# Mutating a minibinder against a Burkholderia DDE-type integrase/transposase/recombinase

The target was a DDE-type integrase/transposase/recombinase from Burkholderia.

Target sequence: MPDEKRSFVAEHAGSIWYGDVLHGPTLLLNGRRRKVYLVSLMDDASRLIAHSAFCLSENALEIEGVLKQALMRRGIPGKLVVDNGSAYRSATLQGICARLGIRLVHCQPYQPTSKGKLERWHRTLRSLFLAELDTTHIRELGDLNARLWAWIETIYHQSRHSALGEHTPLSRYQQ

Starting minibinder sequence: MTLREAIRRFRRYSRELLEANAAEDGSRESRRRVRRAARRYLRALDRLLADPDLDEVRFFFGQ

Predicted starting complex, target first:
């Protein structure tokens, strides 16, 4: 008989993070058309965004920067789950995880592990943040990120999330 | 608009957006209300971030 599937959902907040990159819009930044990428780290149990930032690429340096900020703000997870992309295979990222005792797990292609949670985060961001953003006020990357960070902290983290019952990401994270 | 008024508007529209999110039930009308509230919130945020005396606000938002 097959064993019951074990849940990999963390029993408490802060123990498992998922990382992903959303391909964002092309914006006029400093007079040039630049595609932006949203690099995000999300706590599995609470859906809290440990950190997220718009970047001008999805390479390893950008991912490492977001990870360092998330660690500074939220502490050190036991596990970090990312896709199998080459940006997540950098020696620097692996070294950070090894030094801090973070188990770095690469999802296999086409595995539907955390895909639904991250897809929902990206859908929420597209429909409630990007769709309503007035890009005439966005002239450099810092303008975009200041608005993203305000929205994450004042709205997303404090909104009731249907997957969390009566909790918000912030209230679930603080349990 | 004064800085005090900009802060008051941002706080008001933050609360209204949180309330609209909490009342969202999947209907077309409730989603429209959320979008309208989000637009007002973002306009209030734009005014707040445009004020040169608000560099400290960027600090609180994790810049």
């Amino acid at each position: 008989m097959p064993d019951e599937k074990r849940s990999f959902v963390a029993e408490h907040a802060g123990s498992i993070w998922y990382g992903d990159v959303l391909h964002g819009p092309t914006l006029l930044l400093n007079g040039r058309r630049r595609k932006v990428y949203l690099v995000s780290l999300m706590d599995d149990a609470s859906r809290l965004i440990a950190h997220s930032a718009f970047c001008l690429s999805e390479n390893a340096l950008e991912i490492e920067g977001v990870l360092k900020q998330a660690l500074m703000r939220r502490g050190i997870p036991g596990k970090l789950v990312v896709d199998n992309g080459s940006a997540y295979r950098s020696a620097t990222l692996q070294g950070i995880c090894a030094r801090l005792g973070i188990r770095l797990v690469h999802c296999q292609p086409y595995q539907p592990t955390s895909k639904g949670k991250l897809e929902r985060w990206h859908r929420t961001l597209r429909s409630l943040f990007l769709a309503e953003l007035d890009t005439t006020h966005i002239r450099e990357l810092g303008d975009l990120n200041a608005r993203l960070w305000a929205w994450i902290e004042t709205i997303y983290h404090q909104s009731r999330h249907s997957a969390l019952g009566e909790h918000t990401p912030l209230s679930r994270y603080q349990q | 608009m004064t800085l005090r008024e900009a802060i008051r508007r941002f706080r008001r529209y933050s609360r209204e957006l949180l309330e609209a999110n909490a009342a969202e039930d999947g209907s077309r009308e409730s989603r429209r209300r959320v979008r309208r509230a989000a637009r007002r919130y973002l306009r209030a945020l734009d005014r707040l971030l445009a004020d040169p005396d608000l560099d400290e606000v960027r600090f609180f938002f994790g810049q």

All structures and binding changes described here were predicted by computer, not observed in experiments.

## Design 1: E56->Q

Mutating binder E56 to glutamine left predicted binding about the same. Neither side chain kept a steady contact with the target from this position on helix 3, which may be why removing the charge mattered little. The starting sequence remained the working design.

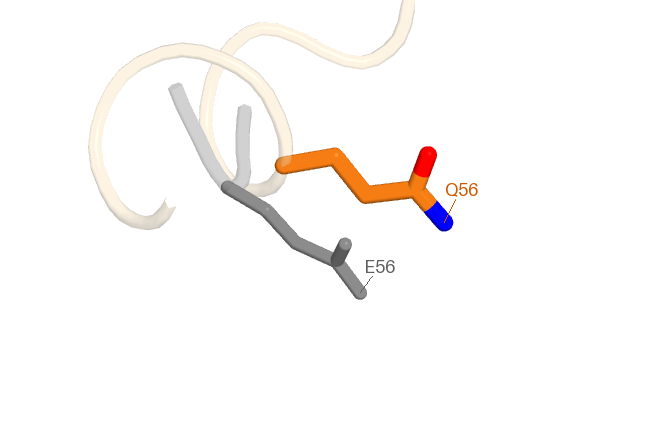
E56->Q, with the old side chain gray and the new one orange; target residues, blue in close-ups, are too distant to appear here. These views use one predicted model apiece and draw its polar contacts as dashes; only those that persist from model to model count as bonds in the text.

## Design 2: L42->I

L42->I, on helix 2, gave a predicted loss and was dropped. Leucine lay against target F129 and E132, whereas isoleucine reached only E132. Both are hydrophobic and equal in size, so shape was the likely cause: isoleucine branches closer to the backbone.

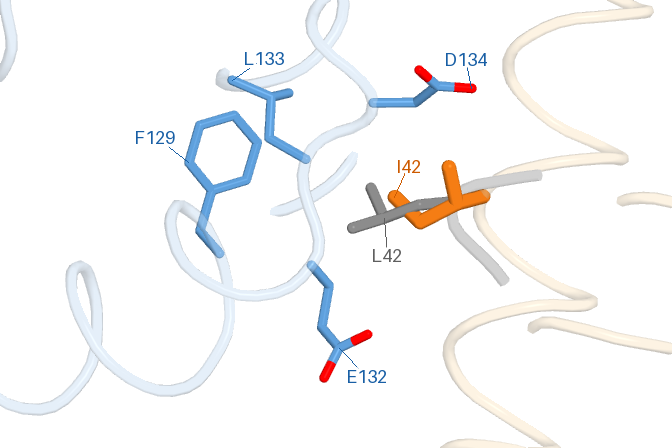
L42->I beside target F129, E132, L133 and D134.

## Design 3: L18->Q and G62->W

Together, L18->Q and G62->W brought a predicted loss. On helix 1, L18 had nestled against target I155, Q158 and S159; glutamine instead hydrogen-bonded to the backbone of target T154. In the binder's tail, G62 had only grazed target R73 and W149, while tryptophan covered A146, W149 and A150. Meanwhile, binder F61 lost target A150, and binder Q63 lost target W149. The new contacts apparently did not repay the old, though neither mutation could be blamed alone. Both were discarded.

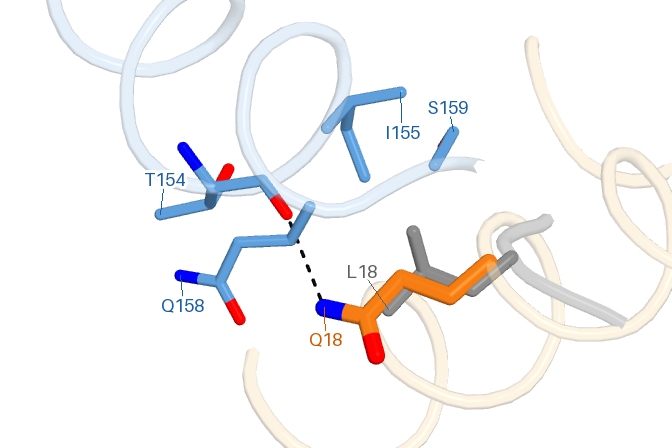
L18->Q with target T154, I155, Q158 and S159.

## Design 4: L18->N

A large predicted loss followed L18->N. Where leucine had fitted against target I155, Q158 and S159, the asparagine variant could not be placed reliably. A short polar amide was probably a poor partner for the nonpolar side chain of I155. Leucine stayed.

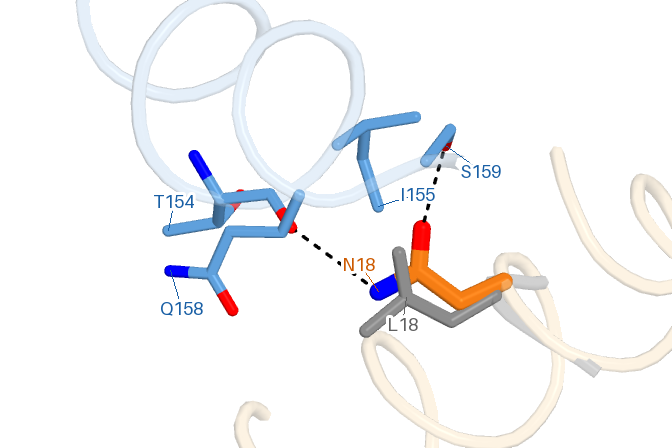
L18->N near target T154, I155, Q158 and S159.

## Design 5: A38->H

A38->H, on helix 2, produced a predicted gain. Histidine rested on target E132 just as alanine had, and the differences lay elsewhere. Binder F60 picked up target A150, and binder F61 reached target H51 and R73. In exchange, the binder gave up the hydrogen bond from N21 to target S159, the salt bridge from R39 to target E132, and the packing of Y41 against target W151. The gain may have come from a shift that seated helix 3 more closely. This became the working design.

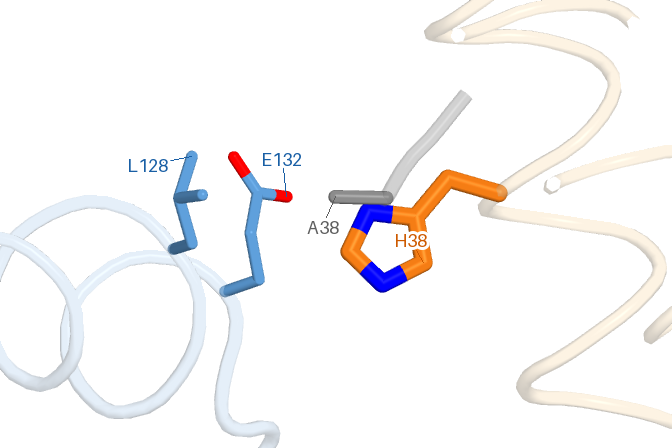
A38->H beside target L128 and E132.

## Design 6: E56->Q

With H38 in place, E56->Q caused a large predicted loss and was rejected. Glutamate had merely brushed target A146, yet the glutamine variant had no dependable binding position. So faint a contact did not explain the result.

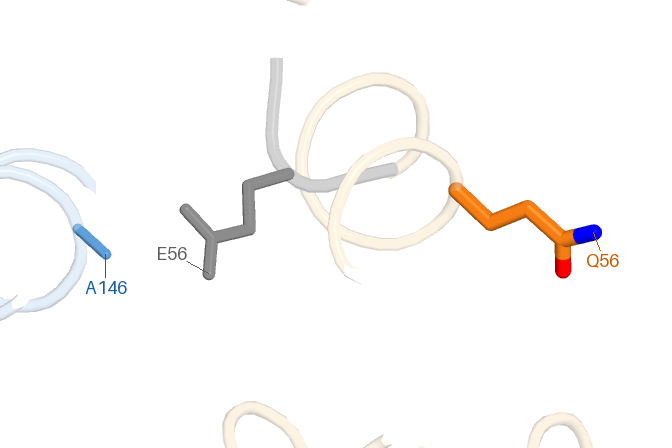
E56->Q near target A146, with the variant overlaid on the earlier design's pose.

## Design 7: S14->A

The outcome of S14->A, on helix 1, was a predicted loss. Serine had lightly touched target T154 and I155, while alanine sat against T154 alone. Losing the hydroxyl or the touch on I155 might have mattered, but the contacts offered no clear reason. Serine was retained.

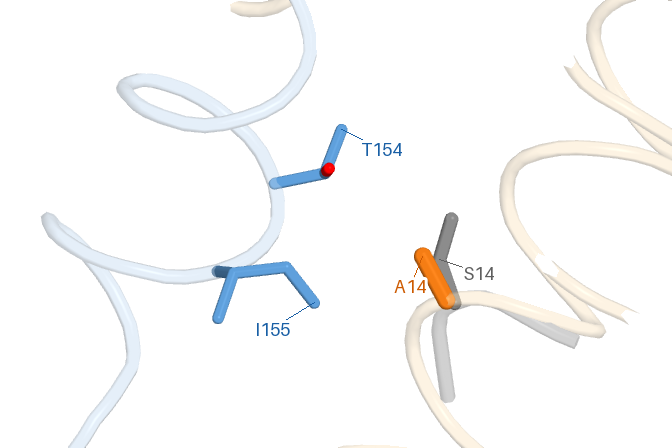
S14->A with target T154 and I155.

## Design 8: E56->Q and V57->E

Pairing E56->Q with V57->E yielded a predicted gain. Binder position 56 skimmed target A146 before and after, and neither valine nor glutamate at 57 held a steady contact in this comparison, so direct contacts did not account for it. Because E56->Q alone had hurt the same working design, V57->E appeared to make the difference, at least alongside Q56. Moving the negative charge one step along helix 3 may have suited the target's electrostatics. Both mutations joined H38 in the working design.

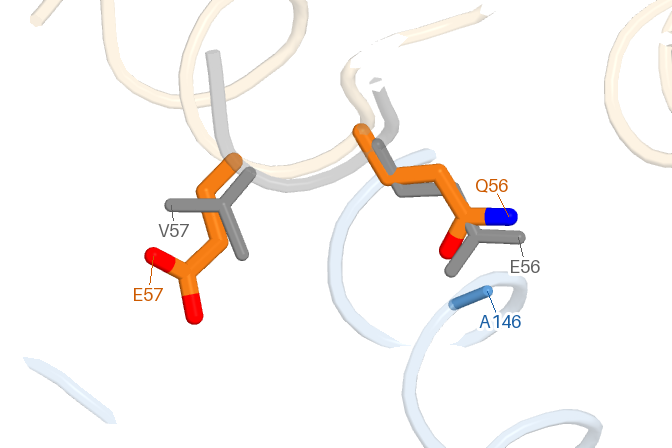
E56->Q and V57->E near target A146.

## Design 9: F10->G

F10->G led to a large predicted loss and was set aside. The phenylalanine ring on helix 1 had leaned on target T154, and without it the binder's placement became uncertain. Glycine removes the side chain and also tends to loosen helices, so either effect could have contributed.

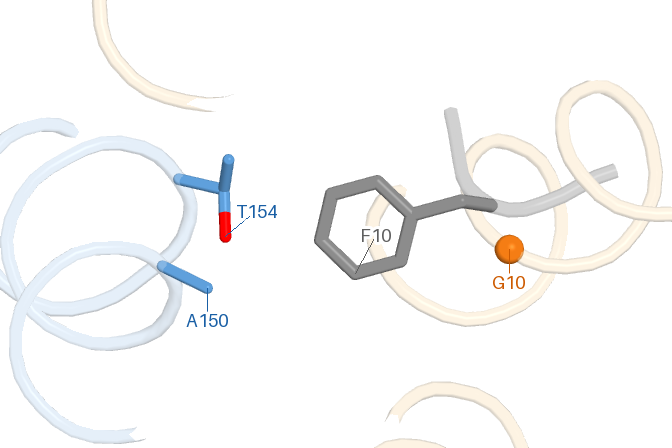
F10->G beside target A150 and T154.

## Design 10: H38->S

Changing binder H38 to serine gave a predicted gain. Both residues contacted target E132, but binder R39 now lay along E132 and recovered its salt bridge to it. Binder Y41 added a hydrogen bond to the backbone of target W151, while binder D46 lost one to target H137. The smaller side chain plausibly let helix 2 settle more snugly, although size alone could not be the rule, since histidine had improved on alanine. S38 was carried forward with Q56 and E57.

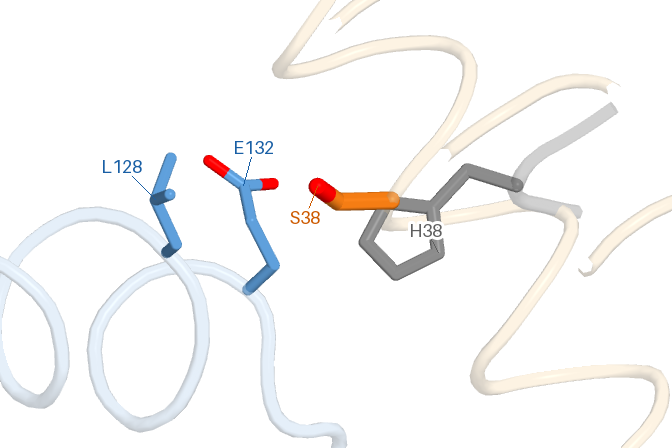
H38->S with target L128 and E132.

## Design 11: Y41->V and Q56->R

Combining Y41->V with Q56->R resulted in a large predicted loss. From helix 2, tyrosine had pressed against target W151 and I155 and hydrogen-bonded to T154 and the backbone of A150 and W151. Valine kept only the I155 contact. Arginine at binder position 56 grazed target A146 as glutamine had, and binder S38 gained a hydrogen bond to the backbone of target L128. The contacts cast suspicion on Y41->V, but this design did not separate the mutations. Neither was kept.

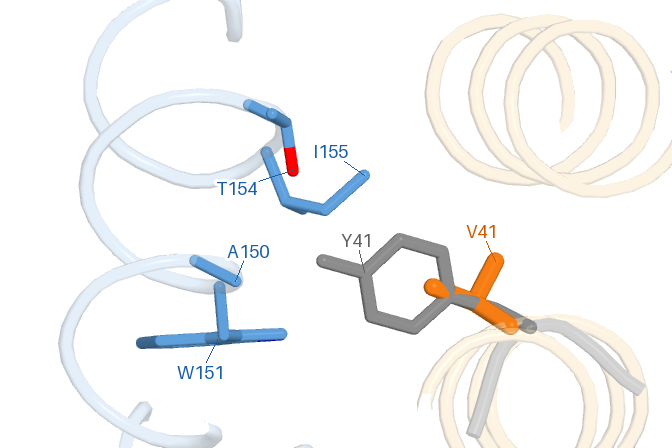
Y41->V among target A150, W151, T154 and I155.

## Design 12: D53->G

Predicted binding was essentially unchanged by D53->G. This binder loop position had no lasting target contact as either aspartate or glycine, consistent with its tolerance of the swap. The working design kept D53.

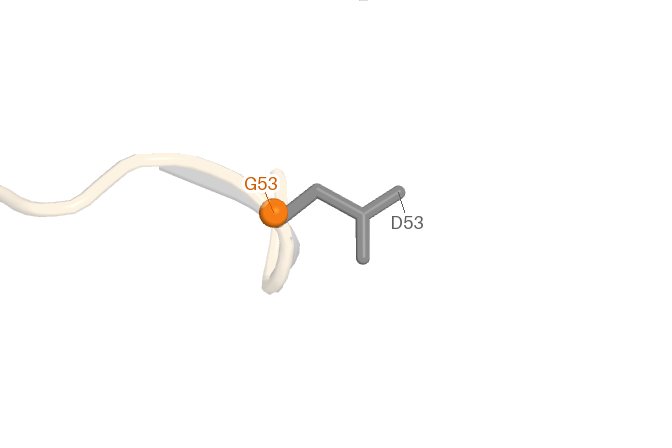
D53->G, with no target residue near enough to be drawn.

## Design 13: L49->Y

L49->Y, on helix 2, came out as a predicted loss. Tyrosine preserved leucine's contacts with target A146 and R147 and even added a hydrogen bond to the A146 backbone. However, a salt bridge between binder E57 and target R73, present by now in the working design, disappeared. The bulkier ring may have nudged the binder out of its preferred fit. Leucine remained.

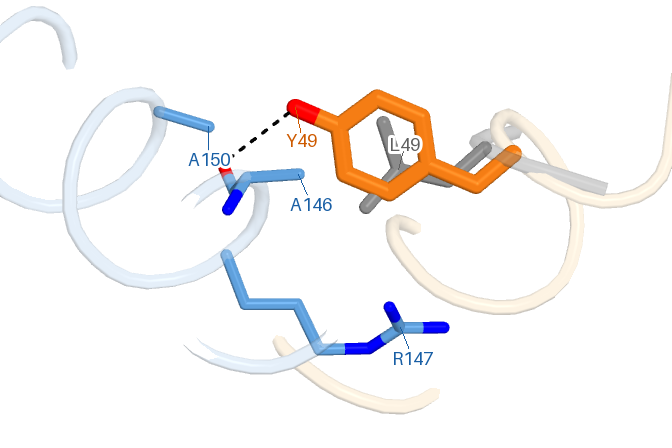
L49->Y beside target A146, R147 and A150.

## Design 14: Y41->V

On its own, Y41->V gave a large predicted loss. Valine again touched only target I155, giving up the packing against W151 and the hydrogen bonds to A150, W151 and T154. Binder S38 gained packing and a backbone hydrogen bond with target L128, while binder E57 lost its bridge to target R73. Q56->R was therefore not needed for a loss of this size. Valine presumably lacked both the reach of the ring and its hydroxyl, and Y41 stayed.

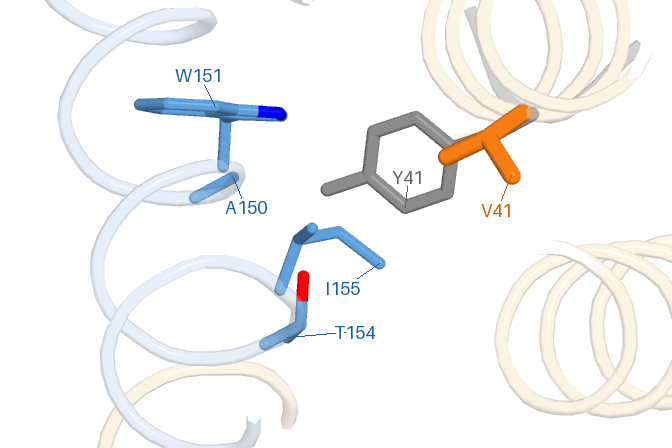
Y41->V with target A150, W151, T154 and I155.

## Design 15: F10->D

With F10->D came a large predicted loss. The ring that had covered target T154 was gone, and no trustworthy bound arrangement emerged. Taken with F10->G, this suggested a need for nonpolar bulk, although aspartate, like glycine, is also a poor helix former. The mutation was dropped.

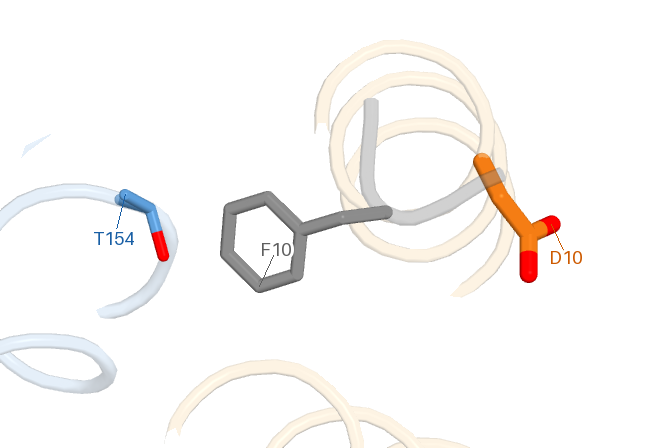
F10->D near target T154, with the variant overlaid on the earlier design's pose.

## Design 16: D46->A and F61->P

D46->A and F61->P together made little predicted difference. On helix 2, D46 had contacted target H137 and formed a salt bridge with R147, but also sat near the like charge of target D134; alanine only brushed R147. On helix 3, F61 had lain against target R73, W149 and E153, whereas proline just reached E153. Binder E57 also lost its bridge to R73. Relief of charge repulsion might have offset the lost contacts, or those contacts may have been worth little. Neither mutation was adopted.

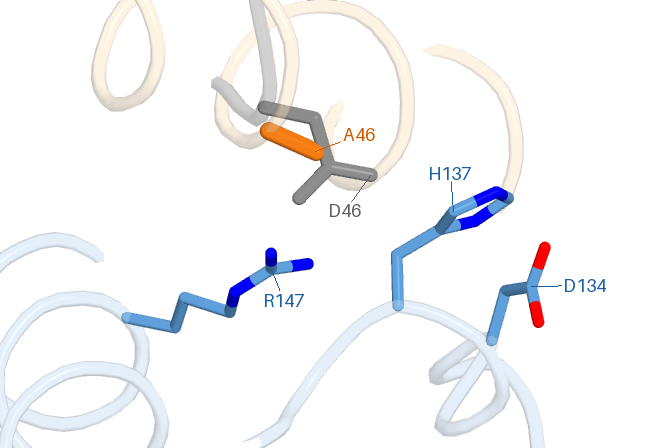
D46->A among target D134, H137 and R147.

## Design 17: F61->Q

F61->Q left the prediction about level. Glutamine held none of the ring's contacts with target R73, W149 and E153, and the bridge from binder E57 to R73 vanished too. Neither the ring nor that bridge therefore seemed essential. The working design was unchanged.

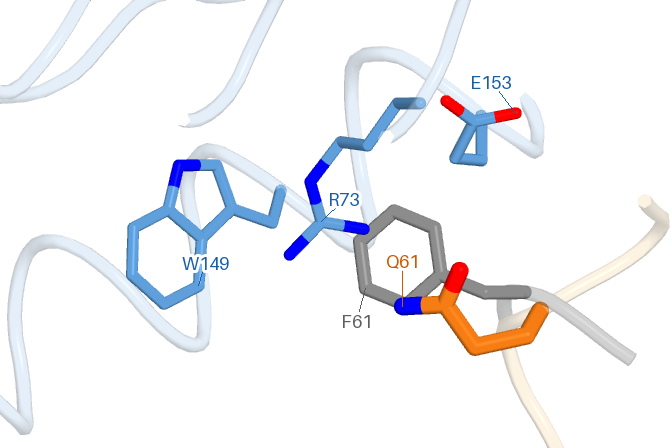
F61->Q near target R73, W149 and E153.

## The final design: A38->S, E56->Q and V57->E

Design 10 was the best overall, with a large predicted gain over the start and a confidently modelled interface.

Final sequence: MTLREAIRRFRRYSRELLEANAAEDGSRESRRRVRRASRRYLRALDRLLADPDLDQERFFFGQ

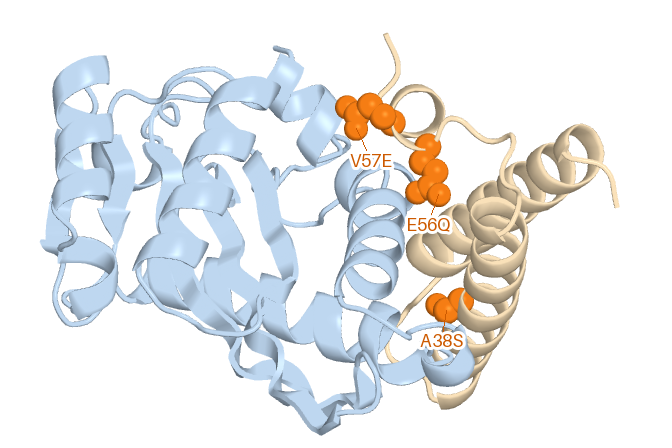
The final complex, with the target pale blue, the binder pale orange, and the side chains changed by A38->S, E56->Q and V57->E as orange spheres.

## What the target wanted from a binder

The predictions favored large, mostly nonpolar side chains against the target stretch from A150 to S159. Binder Y41 supplied both an aromatic surface and hydrogen bonds, F10 covered target T154, and L18 met target I155, Q158 and S159. Shorter or more polar replacements at these binder positions were the clearest changes to avoid. Binder L17, L45 and F60 also lined the interface but were never varied.

Along binder helix 2, the predictions preferred leucine to isoleucine at 42 and to tyrosine at 49, where an added hydrogen bond did not bring a gain. Serine did best at 38, beside the salt bridge from binder R39 to target E132. On helix 3, F61 was replaceable, and Q56 was favored only together with E57, for reasons the contacts left open.